Student: How does a binder satisfy both the backbone hydrogen-bonding groups of β-strands and a greasy helical surface? That is the problem at this site on the mART core domain of SpvB, a mono(ADP-ribosyl)transferase from Salmonella choleraesuis.

The target: PMMGGNSSRPKSKWAIVEESKQIQALRYYSAQGYSVINKYLRGDDYPETQAKETLLSRDYLSTNEPSDEEFKNAMSVYINDIAEGLSSLPETDHRVVYRGLKLDKPALSDVLKEYTTIGNIIIDKAFMSTSPDKAWINDTILNIYLEKGHKGRILGDVAHFKGEAEMLFPPNTKLKIESIVNCGSQDFASQLSKLRLSDDATAD

The starting 75-residue minibinder: MEKVKITEEELKEILKEKDAQKIYEKLVEKFGKRLSEDDKKFILEHAKIIVDEAKENGMEPKDIPPNVIRAKYLN

This is the structural model for those sequences.
Amino acid sequence: PMMGGNSSRPKSKWAIVEESKQIQALRYYSAQGYSVINKYLRGDDYPETQAKETLLSRDYLSTNEPSDEEFKNAMSVYINDIAEGLSSLPETDHRVVYRGLKLDKPALSDVLKEYTTIGNIIIDKAFMSTSPDKAWINDTILNIYLEKGHKGRILGDVAHFKGEAEMLFPPNTKLKIESIVNCGSQDFASQLSKLRLSDDATAD
Amino acid sequence: MEKVKITEEELKEILKEKDAQKIYEKLVEKFGKRLSEDDKKFILEHAKIIVDEAKENGMEPKDIPPNVIRAKYLN
Repeated sequence: PMMGGNSSRPKSKWAIVEESKQIQALRYYSAQGYSVINKYLRGDDYPETQAKETLLSRDYLSTNEPSDEEFKNAMSVYINDIAEGLSSLPETDHRVVYRGLKLDKPALSDVLKEYTTIGNIIIDKAFMSTSPDKAWINDTILNIYLEKGHKGRILGDVAHFKGEAEMLFPPNTKLKIESIVNCGSQDFASQLSKLRLSDDATAD
Repeated sequence: MEKVKITEEELKEILKEKDAQKIYEKLVEKFGKRLSEDDKKFILEHAKIIVDEAKENGMEPKDIPPNVIRAKYLN
């Protein structure tokens, strides 16, 4: 049996073009994983079945019946790979990025107070998505002023939605609240409604 | 005794304008002779605030959210 030969040896050409596991994790995060991962990081209810399926399909779990400890360890390794993939992307010189938030619900009154107290330090436990362009949703926009050496990275080619520039920050990003400006059509309408028309002045 | 009455929808239509002076003119035209000079100055100043914040955030005045928060990245 002299039919030797190891045809399973990877070719150097393919090894050169193969993405790292870290970049693969980041790409998966951008395409599908962000909601589950960020809910997990924040301690919110999250779809555990979807998380397990992702860990299995991406080779972070070897069993579909993991113990709680096995599951948590796999999530930790996966999240670390995402963060390392992110840190491997080029630094940027952006000085301001924007993040939209929905904070005007009663259940979020404490969160809103935290974000609107000048001097507070906010820690976002999840990956924090921002835009160098003005992309926002809802009642609050954060203008985040960056320093050289910040950990935000433009996803670029890694992003699932390649038509939008997204700058992503790793978990536990810290922000200091510097100022709040209350404005908007609802606020302006409220202030306009306080003005009195000449009929009221004449009656005085 | 009569107060300015404007719906948010009506105001958003006026706030499609990107120029504070034009927003002011449309509001004054709507309420006109019944506004005091001090109220007109207030309207103009507030229109400038909305337009300036919208410009800084790359959006139209009609779309600026109620809360614009400035934060410093710490790391």

Tutor: The binder's C-terminal strand pairs with target strands around Ile141–Tyr145 and Lys174–Val181, while its helices and N-terminal loop cover the target's Phe188, Leu192, Leu195 and Leu197. Every structure and outcome here is computed, not measured.

Student: Is binding impaired by K33N, I69V and R70K?

Tutor: Not at all; it's predicted to be enhanced, and this mutant becomes the running best. In the binder's strand, Val69 keeps the backbone pairing but gives up isoleucine's contacts with target Tyr115, Thr140 and Ile180. Lys70 trades arginine's hydrogen bond to target Tyr145 for one to Asn143, and lies against both residues and Ser179. Binder loop position 33 makes no lasting contact either way. No substitution can be credited individually.

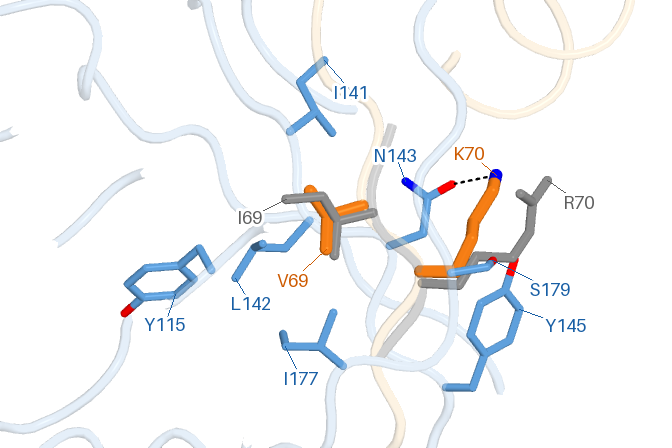
I69V and R70K near target Leu142, Asn143 and Tyr145, with old side chains gray, new ones orange and target residues blue. Here and below, any dashes link polar atoms that lie close in one sampled model; some don't hold up in repeat predictions, and the text doesn't count them.

Student: Do E8Q, N57D and V69Q compromise binding relative to the running best?

Tutor: Yes, severely, by prediction. Previously, binder Glu8 and Asn57 hydrogen-bonded to target Ser185 and Asn143, and Val69 nestled against target Leu142 and Ile177. This mutant cannot be placed reliably, so its contacts are unknown. Polar glutamine among those hydrocarbons is one plausible culprit.

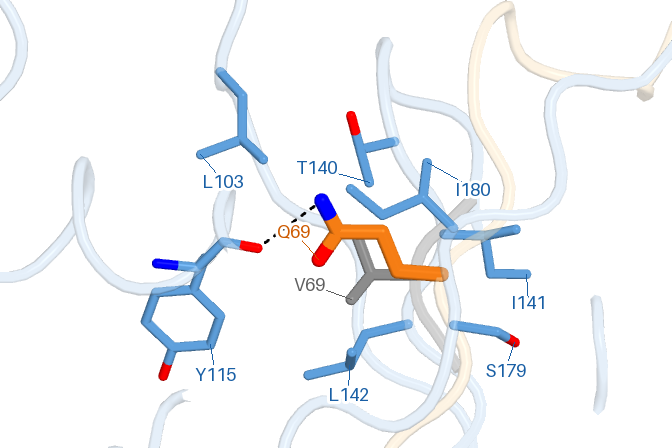
V69Q with target Tyr115, Leu142 and Ile180.

Student: Is the E2K, V4I, H46G mutant predicted to strengthen or weaken binding?

Tutor: Probably to weaken it. In the binder's N-terminal loop, Lys2 loses the backbone hydrogen bond to target Leu197, and Ile4 meets target Arg196 instead of the leucines. Gly46, in the third helix, nearly abandons histidine's contact with target Phe188 and might also loosen that helix.

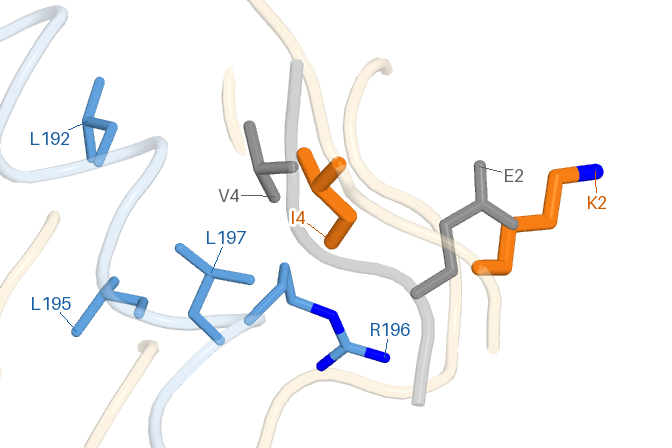
V4I and E2K beside target Leu192, Leu195, Arg196 and Leu197.

Student: Is binding impaired by A71I?

Tutor: No, predicted binding is preserved, but without a gain Ala71 stays. Isoleucine retains the strand's backbone bonds to target Asn143 and Tyr145 and also reaches Leu142, Ile144, Leu175 and Ile177. The contacts don't explain why that extra packing brings no benefit.

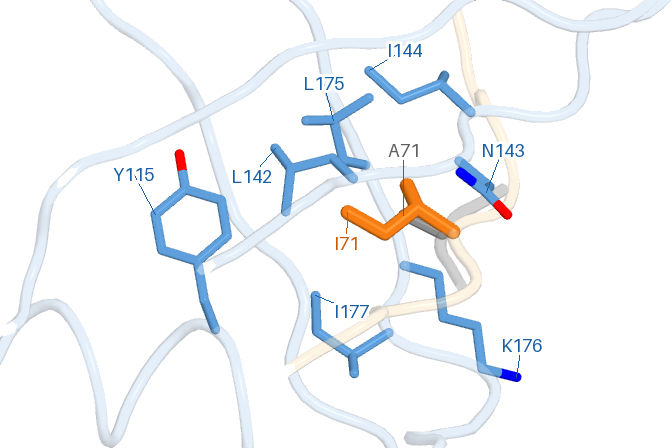
A71I among target Leu142, Ile144, Leu175 and Ile177.

Student: Does K70M compromise binding relative to the running best?

Tutor: Yes, the predicted loss is large. Met70 maintains the backbone pairing and still rests on target Tyr145, but lysine's hydrogen bond to target Asn143 disappears, along with side-chain contact there and at Ser179. Since this substitution comes alone, it suggests that these polar neighbors suit an amino group better than a thioether.

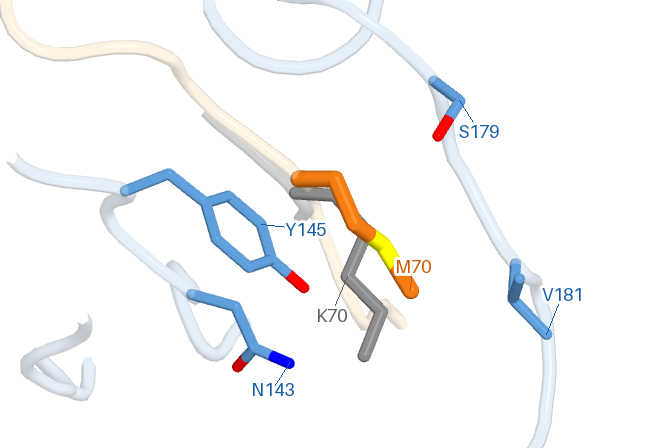
K70M beside target Asn143, Tyr145 and Ser179.

Student: Is the F31L, I49G, I50F mutant predicted to strengthen or weaken binding?

Tutor: To weaken it greatly. Leu31, in the binder's second helix, only grazes target Leu197, where phenylalanine made firm contact. In the third helix, position 49 remains peripheral, while Phe50 adds target Gly184 and Ser185 to Cys183 and Phe188. Binder Glu2 also loses its backbone bond to target Leu197. Glycine's flexibility or the ring's bulk may disturb the helices.

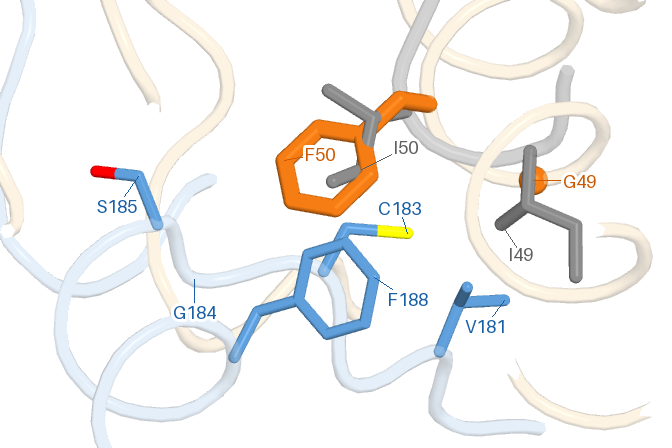
I50F and I49G near target Val181, Cys183 and Phe188.

Student: Is binding impaired by M1Y, N57Y and K70V?

Tutor: Yes, heavily impaired in the prediction. The binder's terminal Tyr1 leaves target Leu197 but hydrogen-bonds to Arg196 and Asp199. Tyr57, in the third helix, keeps a bond to target Asn143 and adds Trp136 and Ile141. Val70, however, sheds the same contacts that methionine did, which may outweigh those additions.

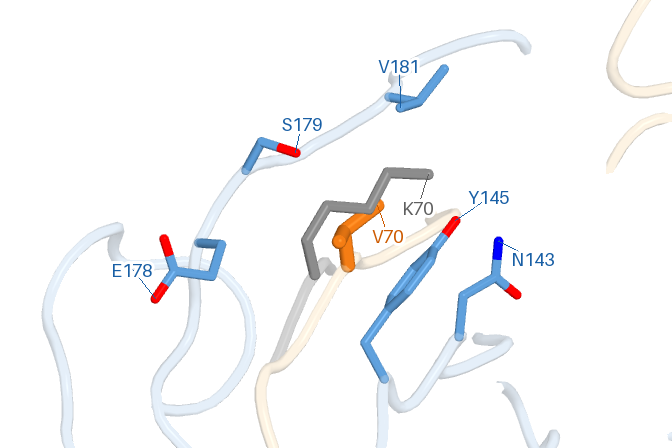
K70V with target Asn143, Tyr145 and Ser179.

Student: Do V4I, H46Y and N67H compromise binding relative to the running best?

Tutor: No, they're a predicted improvement, and all are carried forward. Ile4 holds valine's contacts with the target leucines this time. Tyr46 stays on target Phe188, adds Cys183 and hydrogen-bonds to Asp187. In the binder's strand, His67 exchanges asparagine's hydrogen bond to target Thr140 for one to Asn182, and reaches Leu112. Both rings combine a flat surface with a polar group, which plausibly suits these mixed surroundings, though their contributions aren't separable.

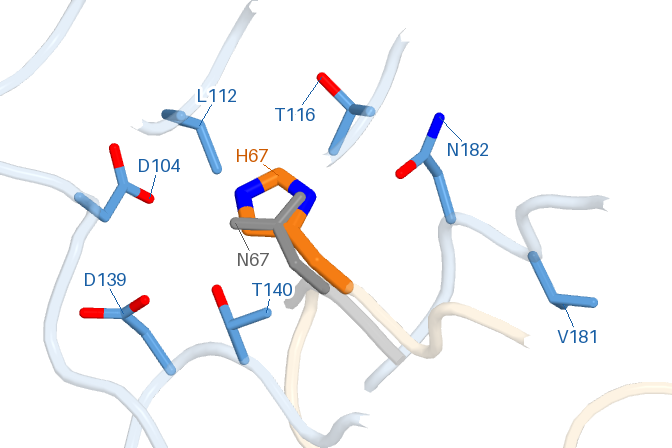
N67H among target Leu112, Thr140 and Asn182.

Student: Is the N33K, Y46R, H67I mutant predicted to strengthen or weaken binding?

Tutor: To weaken it sharply. Binder Lys33 merely brushes the target. Arg46 forms a salt bridge with target Asp187 but loses tyrosine's contact with Cys183. Ile67 loses target Leu112, the hydrogen bond to Asn182 and the backbone bond to Asp139. A new salt bridge apparently cannot offset the combined losses.

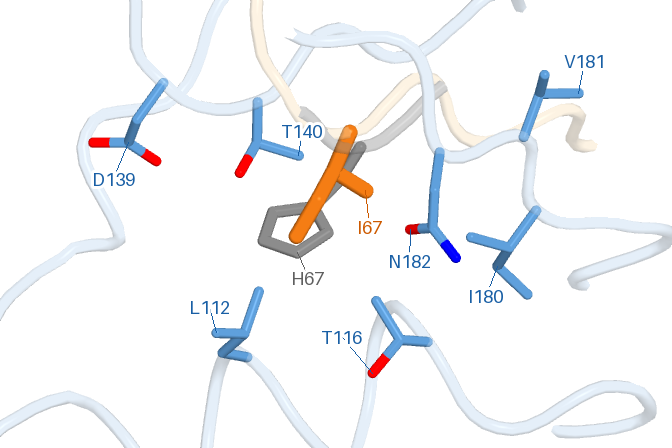
H67I near target Leu112, Asp139, Thr140 and Asn182.

Student: Is binding impaired by L11M?

Tutor: No, it's predicted to be slightly enhanced, so Met11 joins the running best. From the binder's first helix it touches target Ser185, Phe188, Ala189 and Leu192, just as leucine did. Its flexible chain may let neighbors settle: binder Ile6 now meets target Ala189, although binder Ile43 leaves target Leu195.

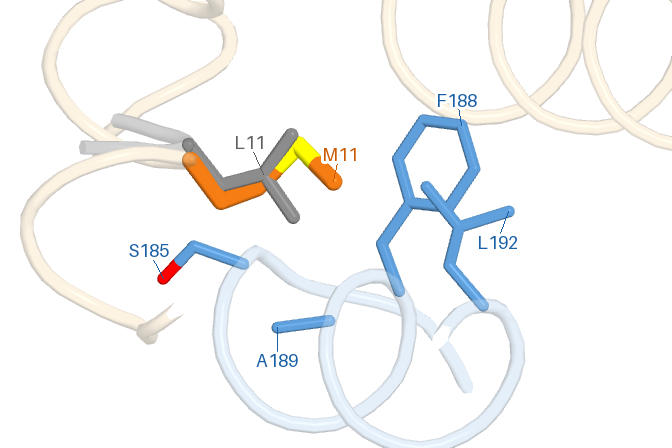
L11M against target Ser185, Phe188, Ala189 and Leu192.

Student: Do T7I, M11Y and L35Y compromise binding relative to the running best?

Tutor: Yes, computed binding is far worse. In the binder's loops, Ile7 gains contact with target Phe188 and Ala189, and Tyr35 moves from target Leu197 to Leu192. Tyr11 bonds to the backbone of target Cys183 but relinquishes Ala189 and Leu192, while binder Ile4 loses target Leu192 and Leu195. The larger side chains may crowd this hydrophobic cluster.

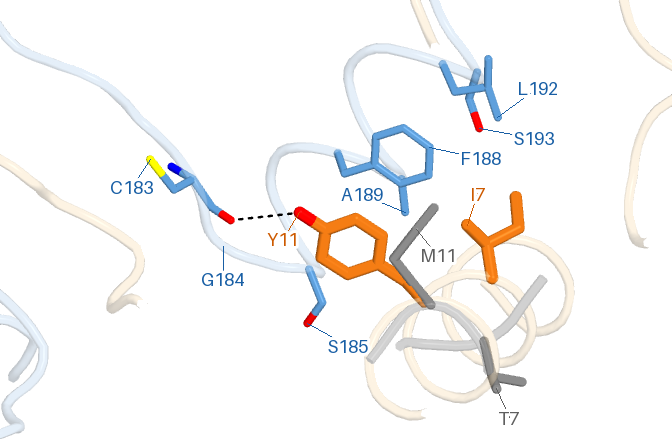
M11Y and T7I beside target Cys183, Phe188, Ala189 and Leu192.

Student: Is the I49Y, E53I, K70T mutant predicted to strengthen or weaken binding?

Tutor: To weaken it substantially. In the binder's third helix, Tyr49 leans more fully on target Val181, which Ile53 touches as glutamate did. Thr70 keeps the backbone pairing but loses side-chain contact with target Asn143 and Ser179. Threonine is polar, so reach may matter as well as polarity, though this mutant doesn't isolate that.

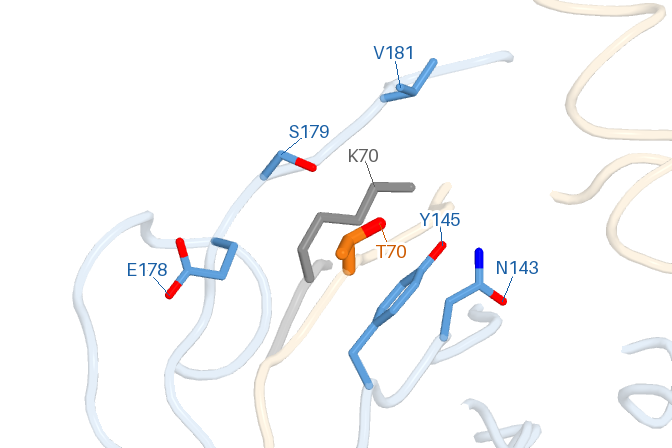
K70T near target Asn143, Tyr145 and Ser179.

Student: Is binding impaired by E53L, I64W and P65D?

Tutor: Yes, drastically, as modelled. Binder position 53 moves from target Val181 to Ser109 and Leu112. In the loop before the binder's strand, the once marginal position 64 now engages target Leu112, Thr116 and Ile180. Asp65 leaves proline's seat on target Asp139 and Ile141 for Gly184, close to the similarly charged Asp187. Such different partners suggest a rearranged pose, perhaps with charge repulsion.

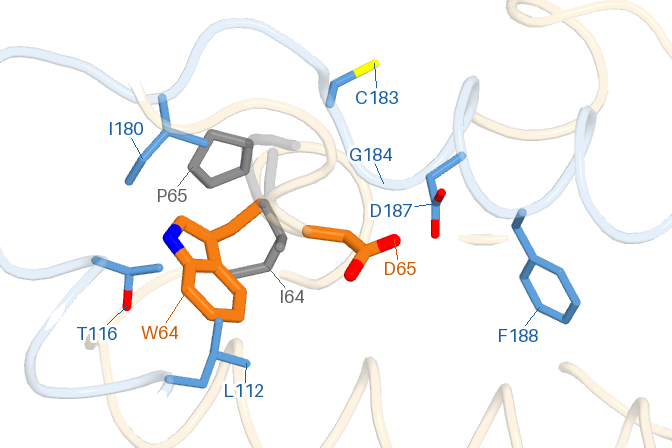
P65D and I64W near target Leu112, Gly184 and Asp187, with the old binder superimposed on the new pose.

Student: Does E8N compromise binding relative to the running best?

Tutor: No, it's predicted to match it, and Glu8 stays. Both side chains, in the binder's first helix, hydrogen-bond to target Ser185 and touch Gln186, whose backbone asparagine also bonds to. The negative charge therefore seems dispensable.

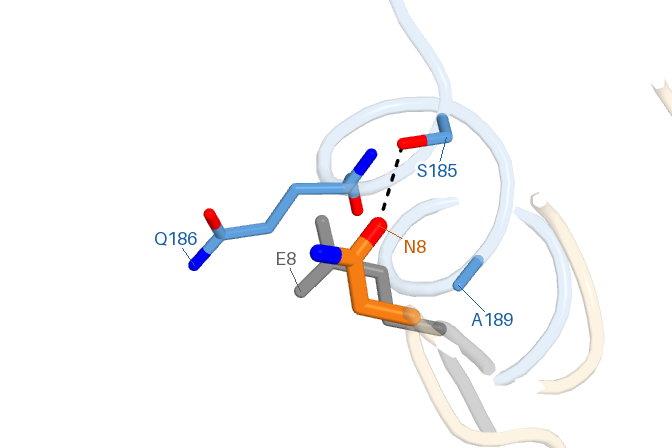
E8N beside target Ser185 and Gln186.

Student: Which design is best overall?

Tutor: The one carrying V4I, L11M, K33N, H46Y, N67H, I69V and R70K. It has a confidently modelled interface and is predicted to bind far better than the start.

Its sequence: MEKIKITEEEMKEILKEKDAQKIYEKLVEKFGNRLSEDDKKFILEYAKIIVDEAKENGMEPKDIPPHVVKAKYLN

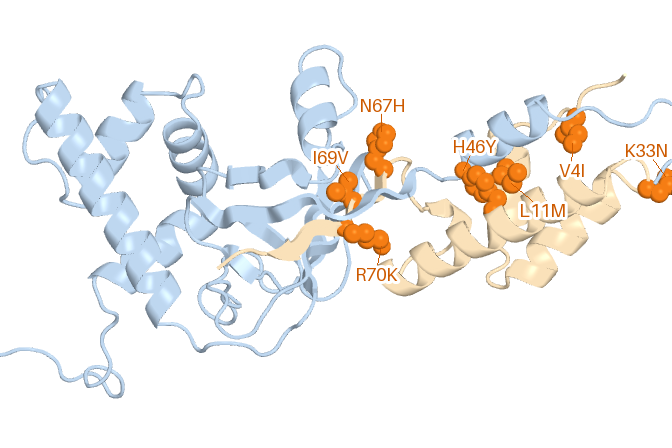
The final complex, with the target pale blue, the binder pale orange and substituted side chains as orange spheres.

Student: What does this target want from a binder?

Tutor: The predictions favor backbone pairing along binder residues 67–74, with Tyr73 and Leu74 supplying bulky contacts at the end. The clearest side-chain preference is lysine at 70, lying across target Asn143, Tyr145 and Ser179. Histidine at 67 and a compact hydrophobe at 69 belong to favored combinations, while 71 accepts alanine or isoleucine.

Over the target's Phe188 and neighboring leucines, they favor aliphatic side chains at binder positions 4, 11 and 50, with methionine slightly ahead of leucine at 11. Tyrosine at 46 and a hydrogen-bonding residue at 8 fit the polar rim.

They disfavor methionine at 70 and, on evidence from combined substitutions only, short side chains there, glutamine at 69, glycine in the third helix, aromatics at 11 or 50, and aspartate in place of Pro65. Added contacts alone don't ensure better predicted binding, particularly when existing ones are lost.